# Shaping a nanobody against a cyclase

A phenylalanine on one helix of the target, a cyclase, lay where the CDR1, CDR2 and framework of a nanobody met. Around it were neighbouring helices and loops and a short stretch of strand, carrying both acidic and basic side chains. All structures and outcomes described here came from model predictions, and none from experiment.

Target sequence: MHSTLIVARMDPEASLDVARQFAAFDATEMPDRMGTRRRQLFAYRGLYFHLQDFDADNGGELIEEAKSDPRFVRISEDLKPFIQAYDPATWRSPADAMATRFYSWESST

Starting nanobody: DVQLQASGGGSVQAGGSLRLSCVASQNLFDNTFMGWYRQVPGSQRERVALIANDLTSYAGSVEGRFTISRDNAKNSIYLQMNNLKPEDSAVYYCRAYDNGAYWGQGTQVTVSS

In silico complex, binder last:
């Protein structure tokens, strides 16, 4: 299983609107197409955290293929007013919002 | 410490227009989330419009009739309200969010049929 963590800014008042957008997206076949098995959204003092767990590490191939789907495009556009770059001065691409994993441990059970 | 002052409310007939203004006591930059909210007594407050980095979002009930805008030189946001309906009657509040929430005092909008 492979996980990604996106970090950005969000007004806490927008959390329900963002959750509704993902709930609608997650009710489609898009999570299966992208290999997403679990999505969790967190807010803390104006920070937004998006944790995704995937079945396999495809190097992002499934995500890249899904980016042209109208549903992916639609949710990406609809979230823009709610989710802003953490540091707009250094942001150049979505990869700049991705947290660096520097430690990992899993139970062997 | 940021103070927000909302103005421009009043009474109008259905179909009319009003423009609300909200002035901040300090510069609010593009990375600040700003918006307009409204509340009818006895109901929960609802977000009407949001602006961040010139990207906007509207409640479905006002989309196409209301326009939020920002003038950074004047530390202000505006809400242009067109084709007003009696259900738009409420106290309107502006809000800014940066490292904490800041609320303006309400301004009453009353739309008569």
């Amino acid at each position: 299983m492979h996980s990604t963590l996106i970090v950005a800014r969000m007004d806490p008042e927008a959390s329900l609107d963002v959750a509704r957008q993902f709930a609608a997206f997650d009710a489609t076949e898009m999570p299966d197409r992208m290999g997403t098995r679990r999505r969790q959204l967190f807010a803390y003092r104006g920070l937004y955290f998006h944790l995704q767990d995937f079945d396999a590490d495809n190097g992002g191939e499934l995500i890249e293929e899904a980016k042209s789907d109208p549903r992916f495009v639609r949710i990406s556009e609809d979230l823009k007013p709610f989710i802003q770059a953490y540091d707009p001065a250094t942001w150049r691409s979505p990869a700049d919002a991705m947290a660096t994993r520097f430690y990992s441990w899993e139970s062997s059970t | 410490d940021v103070q927000l002052q909302a103005s421009g409310g009043g009474s109008v007939q259905a179909g009319g227009s009003l423009r609300l203004s909200c002035v901040a006591s300090q510069n609010l930059f593009d990375n600040t989330f700003m918006g307009w909210y409204r509340q009818v007594p006895g109901s929960q407050r609802e977000r009407v419009a949001l602006i961040a980095n010139d990207l906007t979002s509207y409640a479905g009930s006002v989309e196409g009739r209301f326009t939020i805008s920002r003038d950074n030189a004047k530390n202000s946001i505006y809400l242009q309200m067109n084709n007003l309906k009696p259900e738009d009657s409420a106290v309107y509040y502006c809000r800014a969010y940066d490292n904490g929430a800041y609320w303006g005092q309400g301004t009453q909008v009353t739309v008569s049929s």

Residues are numbered sequentially along each chain, without an antibody numbering scheme. In the starting complex, binder Phe33 lay against that phenylalanine, target Phe82, and against target Arg9, Met10, Asp11 and Gln84. CDR2 covered target Lys80, Pro81, Phe82 and Gln84, while CDR3 formed salt bridges with target Arg9 and Asp11.

Each design carried one swap in the binder and was compared with the template, the best design up to that point.

## CDR2 at the helix

Under p.Ser57Lys, predicted affinity for the target held steady. Binder Ser57 had rested against target Pro81 and Phe82, and lysine did the same, finding no partner for its charge. Elsewhere, binder Arg47 lost its hydrogen bond to the backbone of target Glu13. The starting sequence remained the template.

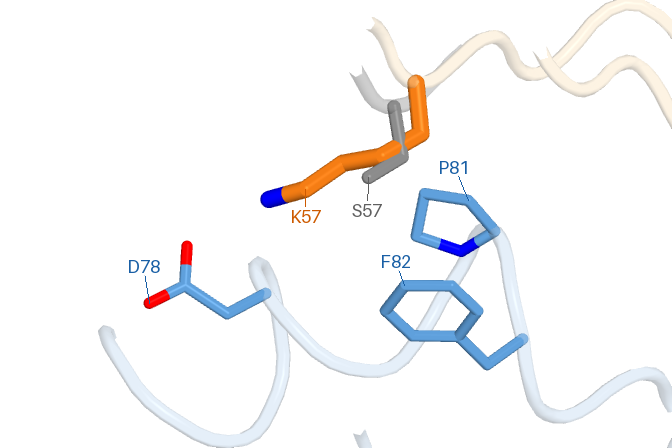
The p.Ser57Lys swap near target Asp78, Pro81 and Phe82, with the old side chain in gray, the new one in orange and target residues in blue. Throughout, dashed lines are the polar contacts of just the one model drawn; the text follows the consensus of the predictions, so the two can differ.

## CDR3 and the acidic patch

The p.Ala101Glu variant's engagement with the target likely remained steady. Binder Ala101 in CDR3 had made no lasting contact, and glutamate brought a negative charge close to target Glu13. Like charges repel, but a flexible side chain at the rim can turn toward water, which may explain the tolerance. The swap was not kept.

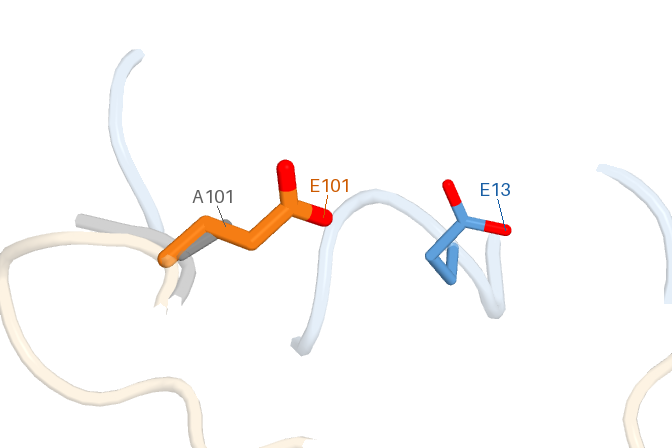
The p.Ala101Glu swap beside target Glu13.

Our model estimated that p.Arg95Tyr did not appreciably change binding. Binder Arg95 had formed a salt bridge with target Asp11 and leaned on target Glu13. Tyrosine touched both and hydrogen-bonded to the aspartate, suggesting that a long, neutral donor could stand in for the charge. Binder Trp103 also reached target Glu13, while binder Leu50 lost contact with target Pro81 and binder Tyr97 with target Asp11. Arginine stayed.

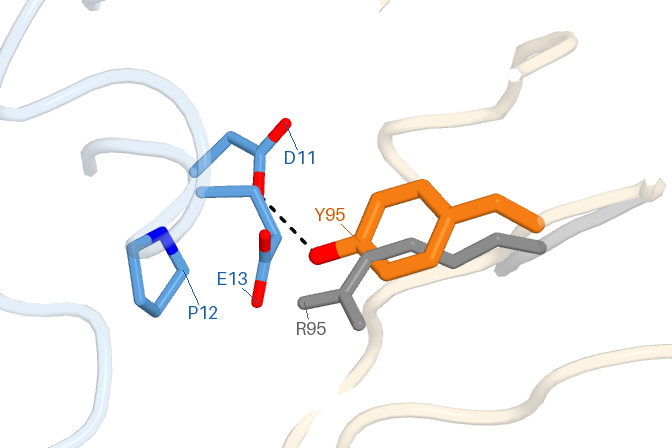
The p.Arg95Tyr swap with target Asp11, Pro12 and Glu13.

With p.Arg95Asn, predicted affinity went down sharply. The model could no longer place the binder reliably, so there were no new contacts to read. Asparagine can donate hydrogen bonds, but it is much shorter than arginine or tyrosine and probably could not reach target Asp11. It was discarded.

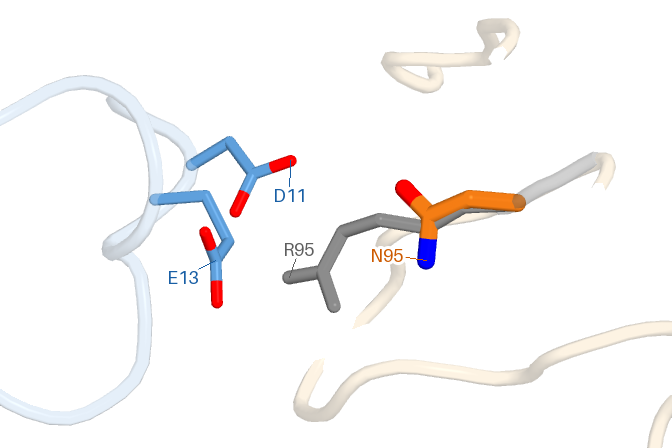
The p.Arg95Asn variant laid onto the template's pose, near target Asp11 and Glu13.

## The loop glutamine and the strand arginine

The p.Asn53Thr variant's engagement likely faded. Binder Asn53 in CDR2 had hydrogen-bonded to target Gln84, whereas the threonine design had no trustworthy bound structure. Threonine branches right beside the backbone and may have hindered the loop shape needed at this spot. The template was unchanged.

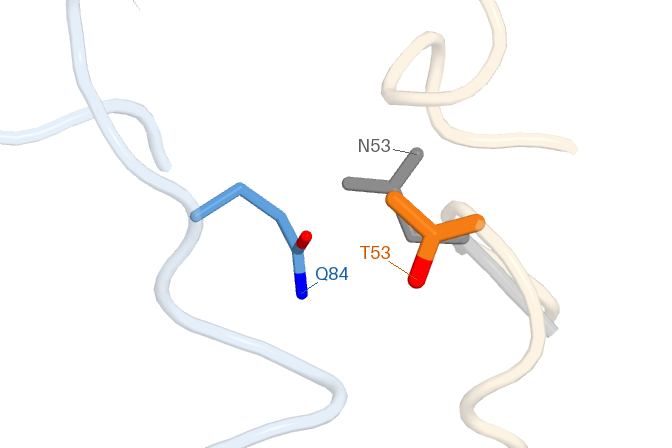
The p.Asn53Thr swap next to target Gln84.

By the model's estimate, p.Asp98Val left binding about the same. Binder Asp98 in CDR3 had formed a salt bridge with target Arg9, and valine made no lasting contact at all. Exposed salt bridges often contribute little because water competes for both charges, and this one seemed dispensable. Valine was not adopted.

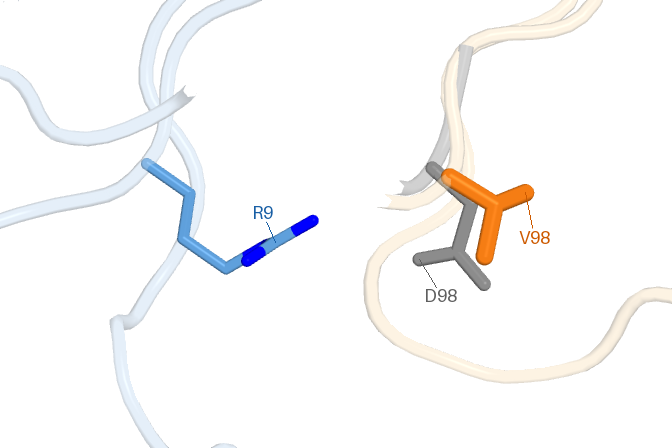
The p.Asp98Val swap opposite target Arg9.

## CDR1 at the centre of the site

Under p.Phe33Tyr, predicted affinity fell steeply. Binder Phe33 had nestled among target Arg9, Met10, Asp11, Phe82 and Gln84, and with tyrosine the bound arrangement became uncertain. The only addition was a hydroxyl, so a snug pocket may have offered that group neither room nor a suitable partner. Phenylalanine stayed.

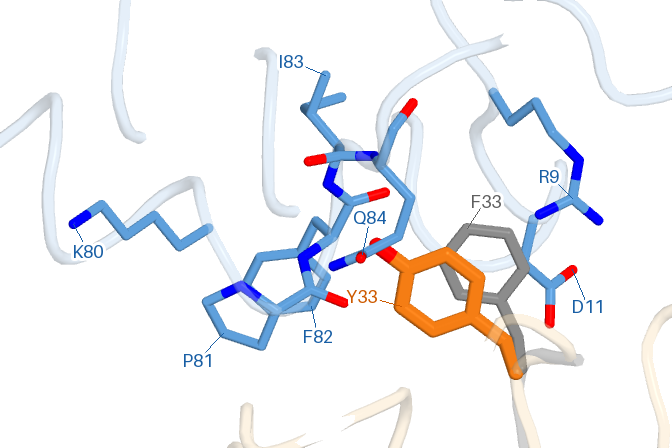
The p.Phe33Tyr variant laid onto the template's pose, among target Arg9, Asp11, Phe82, Gln84 and their neighbours.

The p.Asn31Asp variant's engagement likely weakened a great deal. Binder Asn31 had made a hydrogen bond through its backbone to target Arg9, and the variant yielded no dependable pose. That contact did not explain the result, since aspartate retains the backbone and might even attract arginine. Losing the amide donor or burying a charge could have been responsible. The swap was dropped.

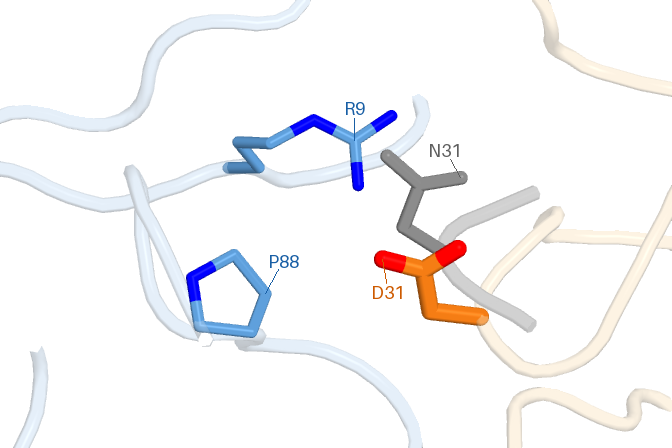
The p.Asn31Asp variant laid onto the template's pose, near target Arg9 and Pro88.

## CDR3 opposite the aspartate

Our model estimated that p.Arg95Ser greatly diminished binding. The arginine's salt bridge to target Asp11 was no longer possible, and no convincing complex emerged. Serine has a hydroxyl, as tyrosine does, but holds it close to the backbone, which again pointed to reach as the missing property. Arginine was retained.

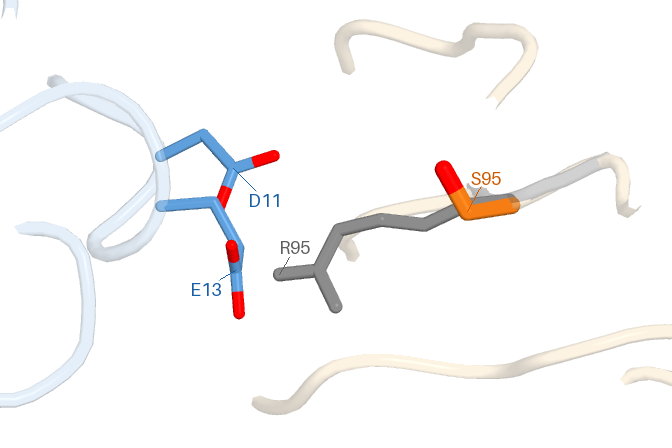
The p.Arg95Ser variant laid onto the template's pose, with target Asp11 and Glu13.

Under p.Arg95Pro, computed affinity dropped heavily, and the binder's position was left unresolved. Proline had no donor to offer target Asp11 in place of arginine, and its ring may also have distorted the backbone at the base of CDR3. It was set aside.

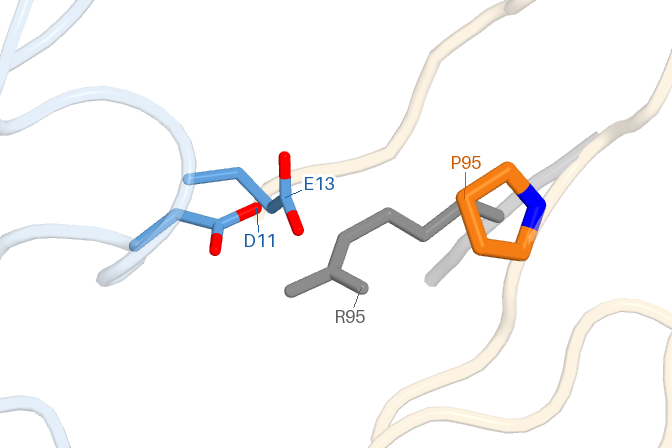
The p.Arg95Pro variant laid onto the template's pose, facing target Asp11 and Glu13.

## CDR2 along the helix

The p.Leu55Gly variant's engagement with the target likely intensified. Binder Leu55 had lain against target Lys80 and Pro81, which glycine only grazed. Its neighbours took over, with binder Ala52 meeting target Pro81 and binder Asp54 meeting target Lys80, although binder Leu50 lost contact with the proline. In the framework, binder Tyr37 gained a hydrogen bond to target Glu13.

Removing the bulky side chain apparently let the loop settle differently against the helix, so a residue that touches the target is not necessarily helping. This design became the template.

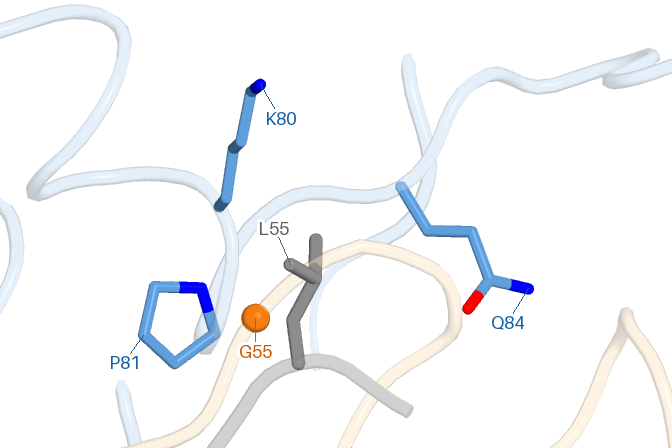
The p.Leu55Gly swap beside target Lys80, Pro81 and Gln84.

On this new template, our model estimated that p.Ser57Lys boosted binding. As before, both serine and lysine rested on target Pro81 and Phe82. Binder Tyr37 now also pressed against target Glu13, while binder Arg95 stopped doing so and binder Asn53 lost a hydrogen bond to target Gln84.

These contacts gave no clear reason for the gain. The same swap had been neutral alongside binder Leu55, so its value seemed to depend on the surrounding loop. Lys57 joined Gly55 in the template.

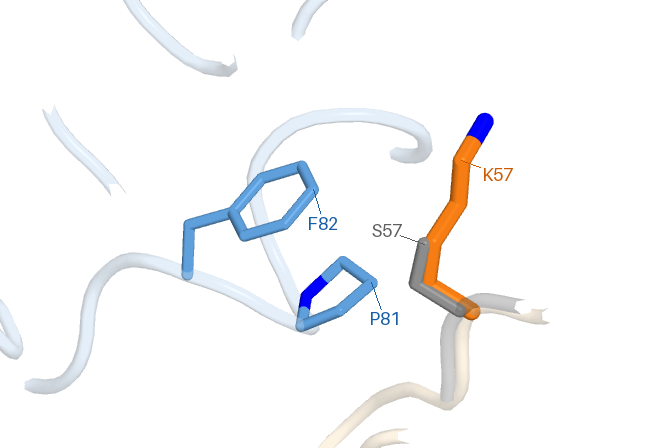
The p.Ser57Lys swap on the Gly55 template, against target Pro81 and Phe82.

## CDR3 and the charged residues

Under p.Asp98Tyr, predicted affinity held steady. In this template binder Asp98 only brushed target Arg9, and tyrosine found no stable contact. Little was given up or gained, as expected of a peripheral position, and aspartate remained.

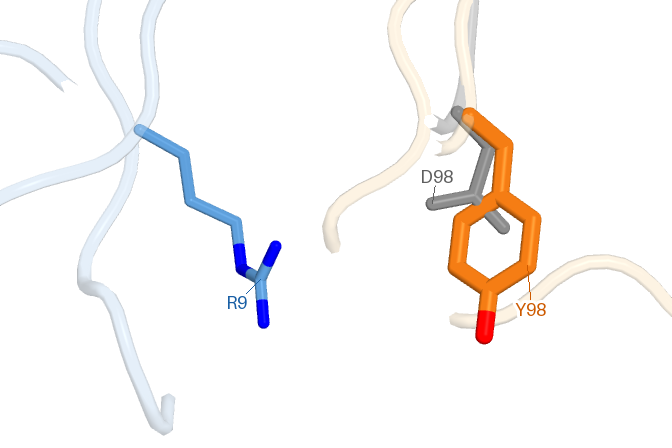
The p.Asp98Tyr swap near target Arg9.

The p.Arg95Ile variant's engagement likely faded drastically. Binder Arg95 had here formed salt bridges with both target Asp11 and Glu13, whereas the isoleucine design could not be positioned with confidence. A branched hydrocarbon offers carboxylates no hydrogen bond, and presumably left them unsatisfied. The swap was rejected.

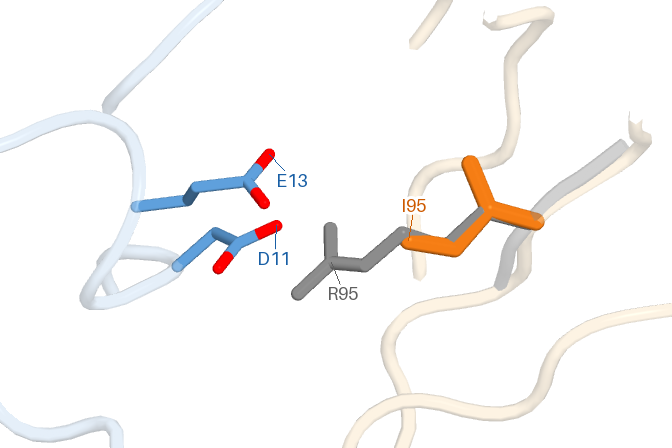
The p.Arg95Ile variant laid onto the template's pose, opposite target Asp11 and Glu13.

## CDR1 and CDR2 around the glutamine

Our model estimated that p.Ala52Val made little difference to binding. Binder Ala52 had touched target Pro81, and the larger valine reached target Gln84 as well. Binder Asn31 made a backbone hydrogen bond to target Arg9, and binder Asn53 traded its backbone bond to target Gln84 for one from its side chain. Binder Asp54, however, lost contact with target Lys80. The changes seemed to cancel, and alanine stayed.

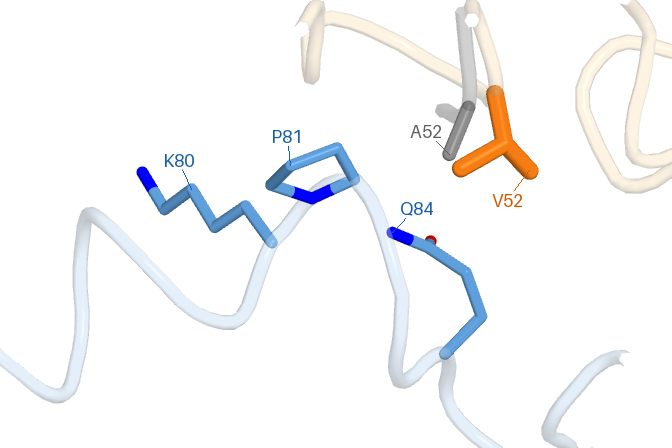
The p.Ala52Val swap among target Lys80, Pro81 and Gln84.

With p.Phe33Asn, predicted affinity went down. In place of the ring's broad packing, asparagine hydrogen-bonded to target Asp11 and the backbone of target Pro81, and still touched target Phe82. The binder shifted, bringing its Asn31 to target Lys80, its Ala52 to target Phe82 and its Asn53 to the backbone of target Glu77. The bonds from binder Tyr37 to target Glu13 and binder Asn53 to target Gln84 were lost, as was the contact of binder Asn31 with target Pro88.

New polar bonds apparently could not replace a well-fitted nonpolar ring, a reading consistent with the tyrosine result. Phenylalanine was kept.

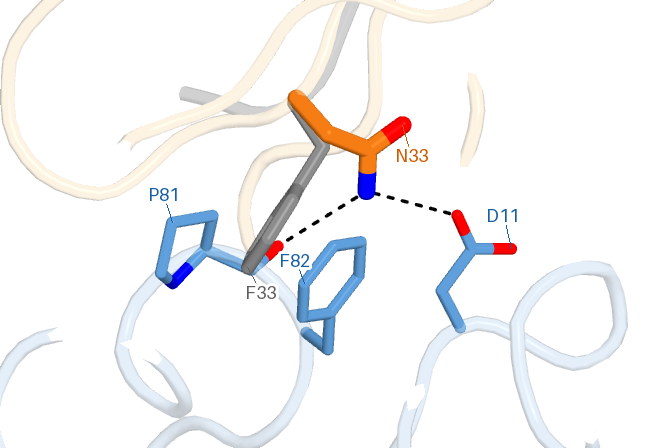
The p.Phe33Asn swap with the old binder laid onto the new pose, near target Asp11, Pro81 and Phe82.

The p.Asn53Gly variant's engagement likely intensified. Binder Asn53 had lain against target Gln84 and hydrogen-bonded to it through the backbone, whereas glycine scarcely reached it. Binder Ala52 now supplied a backbone bond to that glutamine, binder Asn31 packed against it, and binder Phe33 extended to target Pro81.

Taken with the threonine design on the starting template, this suggested that backbone freedom mattered more here than a side-chain bond. Gly53 was carried forward into the template.

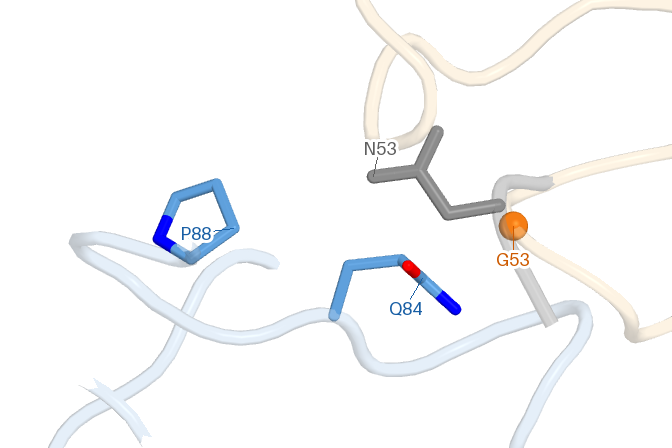
The p.Asn53Gly swap near target Gln84 and Pro88.

## CDR3 facing the aspartate and arginine

Our model estimated that p.Arg95Leu severely diminished binding. Binder Arg95 had kept its salt bridge to target Asp11, but the leucine design gave no reliable complex. Like isoleucine, leucine supplied bulk without a polar tip, and the aspartate seemed to need a donor within reach. Arginine stayed.

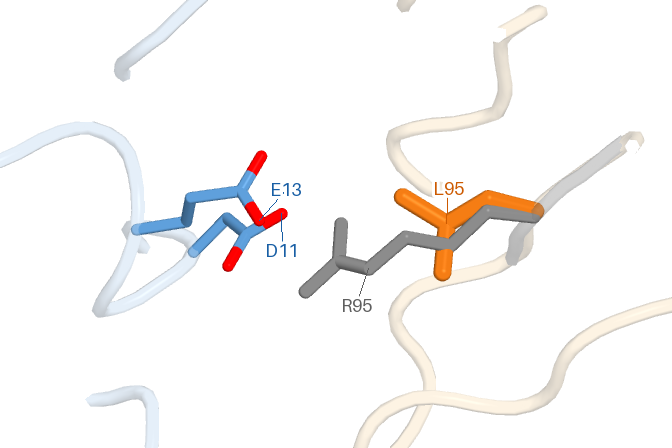
The p.Arg95Leu variant laid onto the template's pose, with target Asp11 and Glu13.

Under p.Asp98Tyr, tried again on the Gly53 template, predicted affinity was essentially unchanged. This time binder Asp98 had a salt bridge with target Arg9, and tyrosine replaced it with a hydrogen bond and packing against the same residue. One modest interaction appeared to substitute for another, and the swap was not kept.

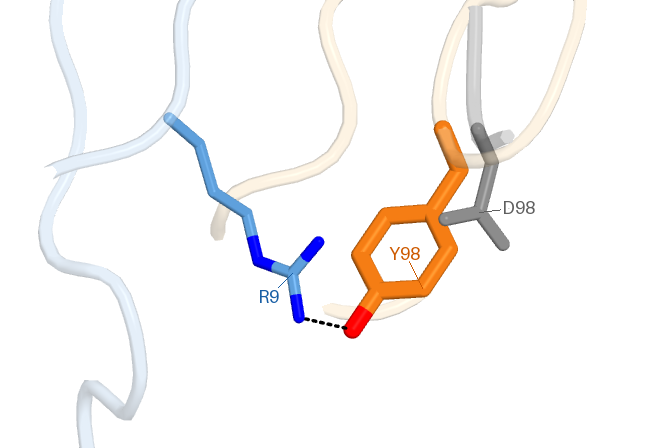
The p.Asp98Tyr swap on the Gly53 template, against target Arg9.

## What this target wants from a binder

The best design combined p.Asn53Gly, p.Leu55Gly and p.Ser57Lys, all in CDR2. It was predicted to bind far better than the starting nanobody, and its interface was modelled with confidence.

Best design: DVQLQASGGGSVQAGGSLRLSCVASQNLFDNTFMGWYRQVPGSQRERVALIAGDGTKYAGSVEGRFTISRDNAKNSIYLQMNNLKPEDSAVYYCRAYDNGAYWGQGTQVTVSS

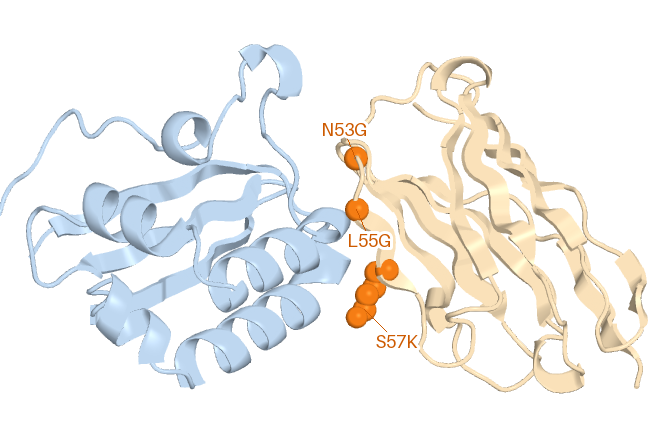
The whole final complex, with the target in pale blue, the binder in pale orange and the side chains that differ from the start as orange spheres.

The predictions favored phenylalanine at binder position 33, seated between target Arg9 to Asp11 and target Pro81 to Gln84. At binder position 95 they favored a long side chain able to donate a hydrogen bond to target Asp11, with arginine and tyrosine performing alike. They also preferred a neutral amide at binder position 31, where asparagine finally met target Gln84, Pro88 and the backbone of Ala85.

In CDR2, the predictions favored glycine at 53 and 55, with binder Ala52 against target Pro81 and Gln84 and binder Asp54 paired with target Lys80. Lysine at 57 helped once Gly55 was present. Binder Tyr37, Arg47, Leu50 and Tyr97 met target Glu13, Asp17, Phe82 and the Asp11–Pro12–Gly46 patch, respectively, but were never varied. Binder positions 98 and 101 tolerated the swaps tried, as did 52.

The choices to avoid, according to the model, were short or purely hydrophobic side chains at binder position 95, tyrosine or asparagine at 33, aspartate at 31 and threonine at 53.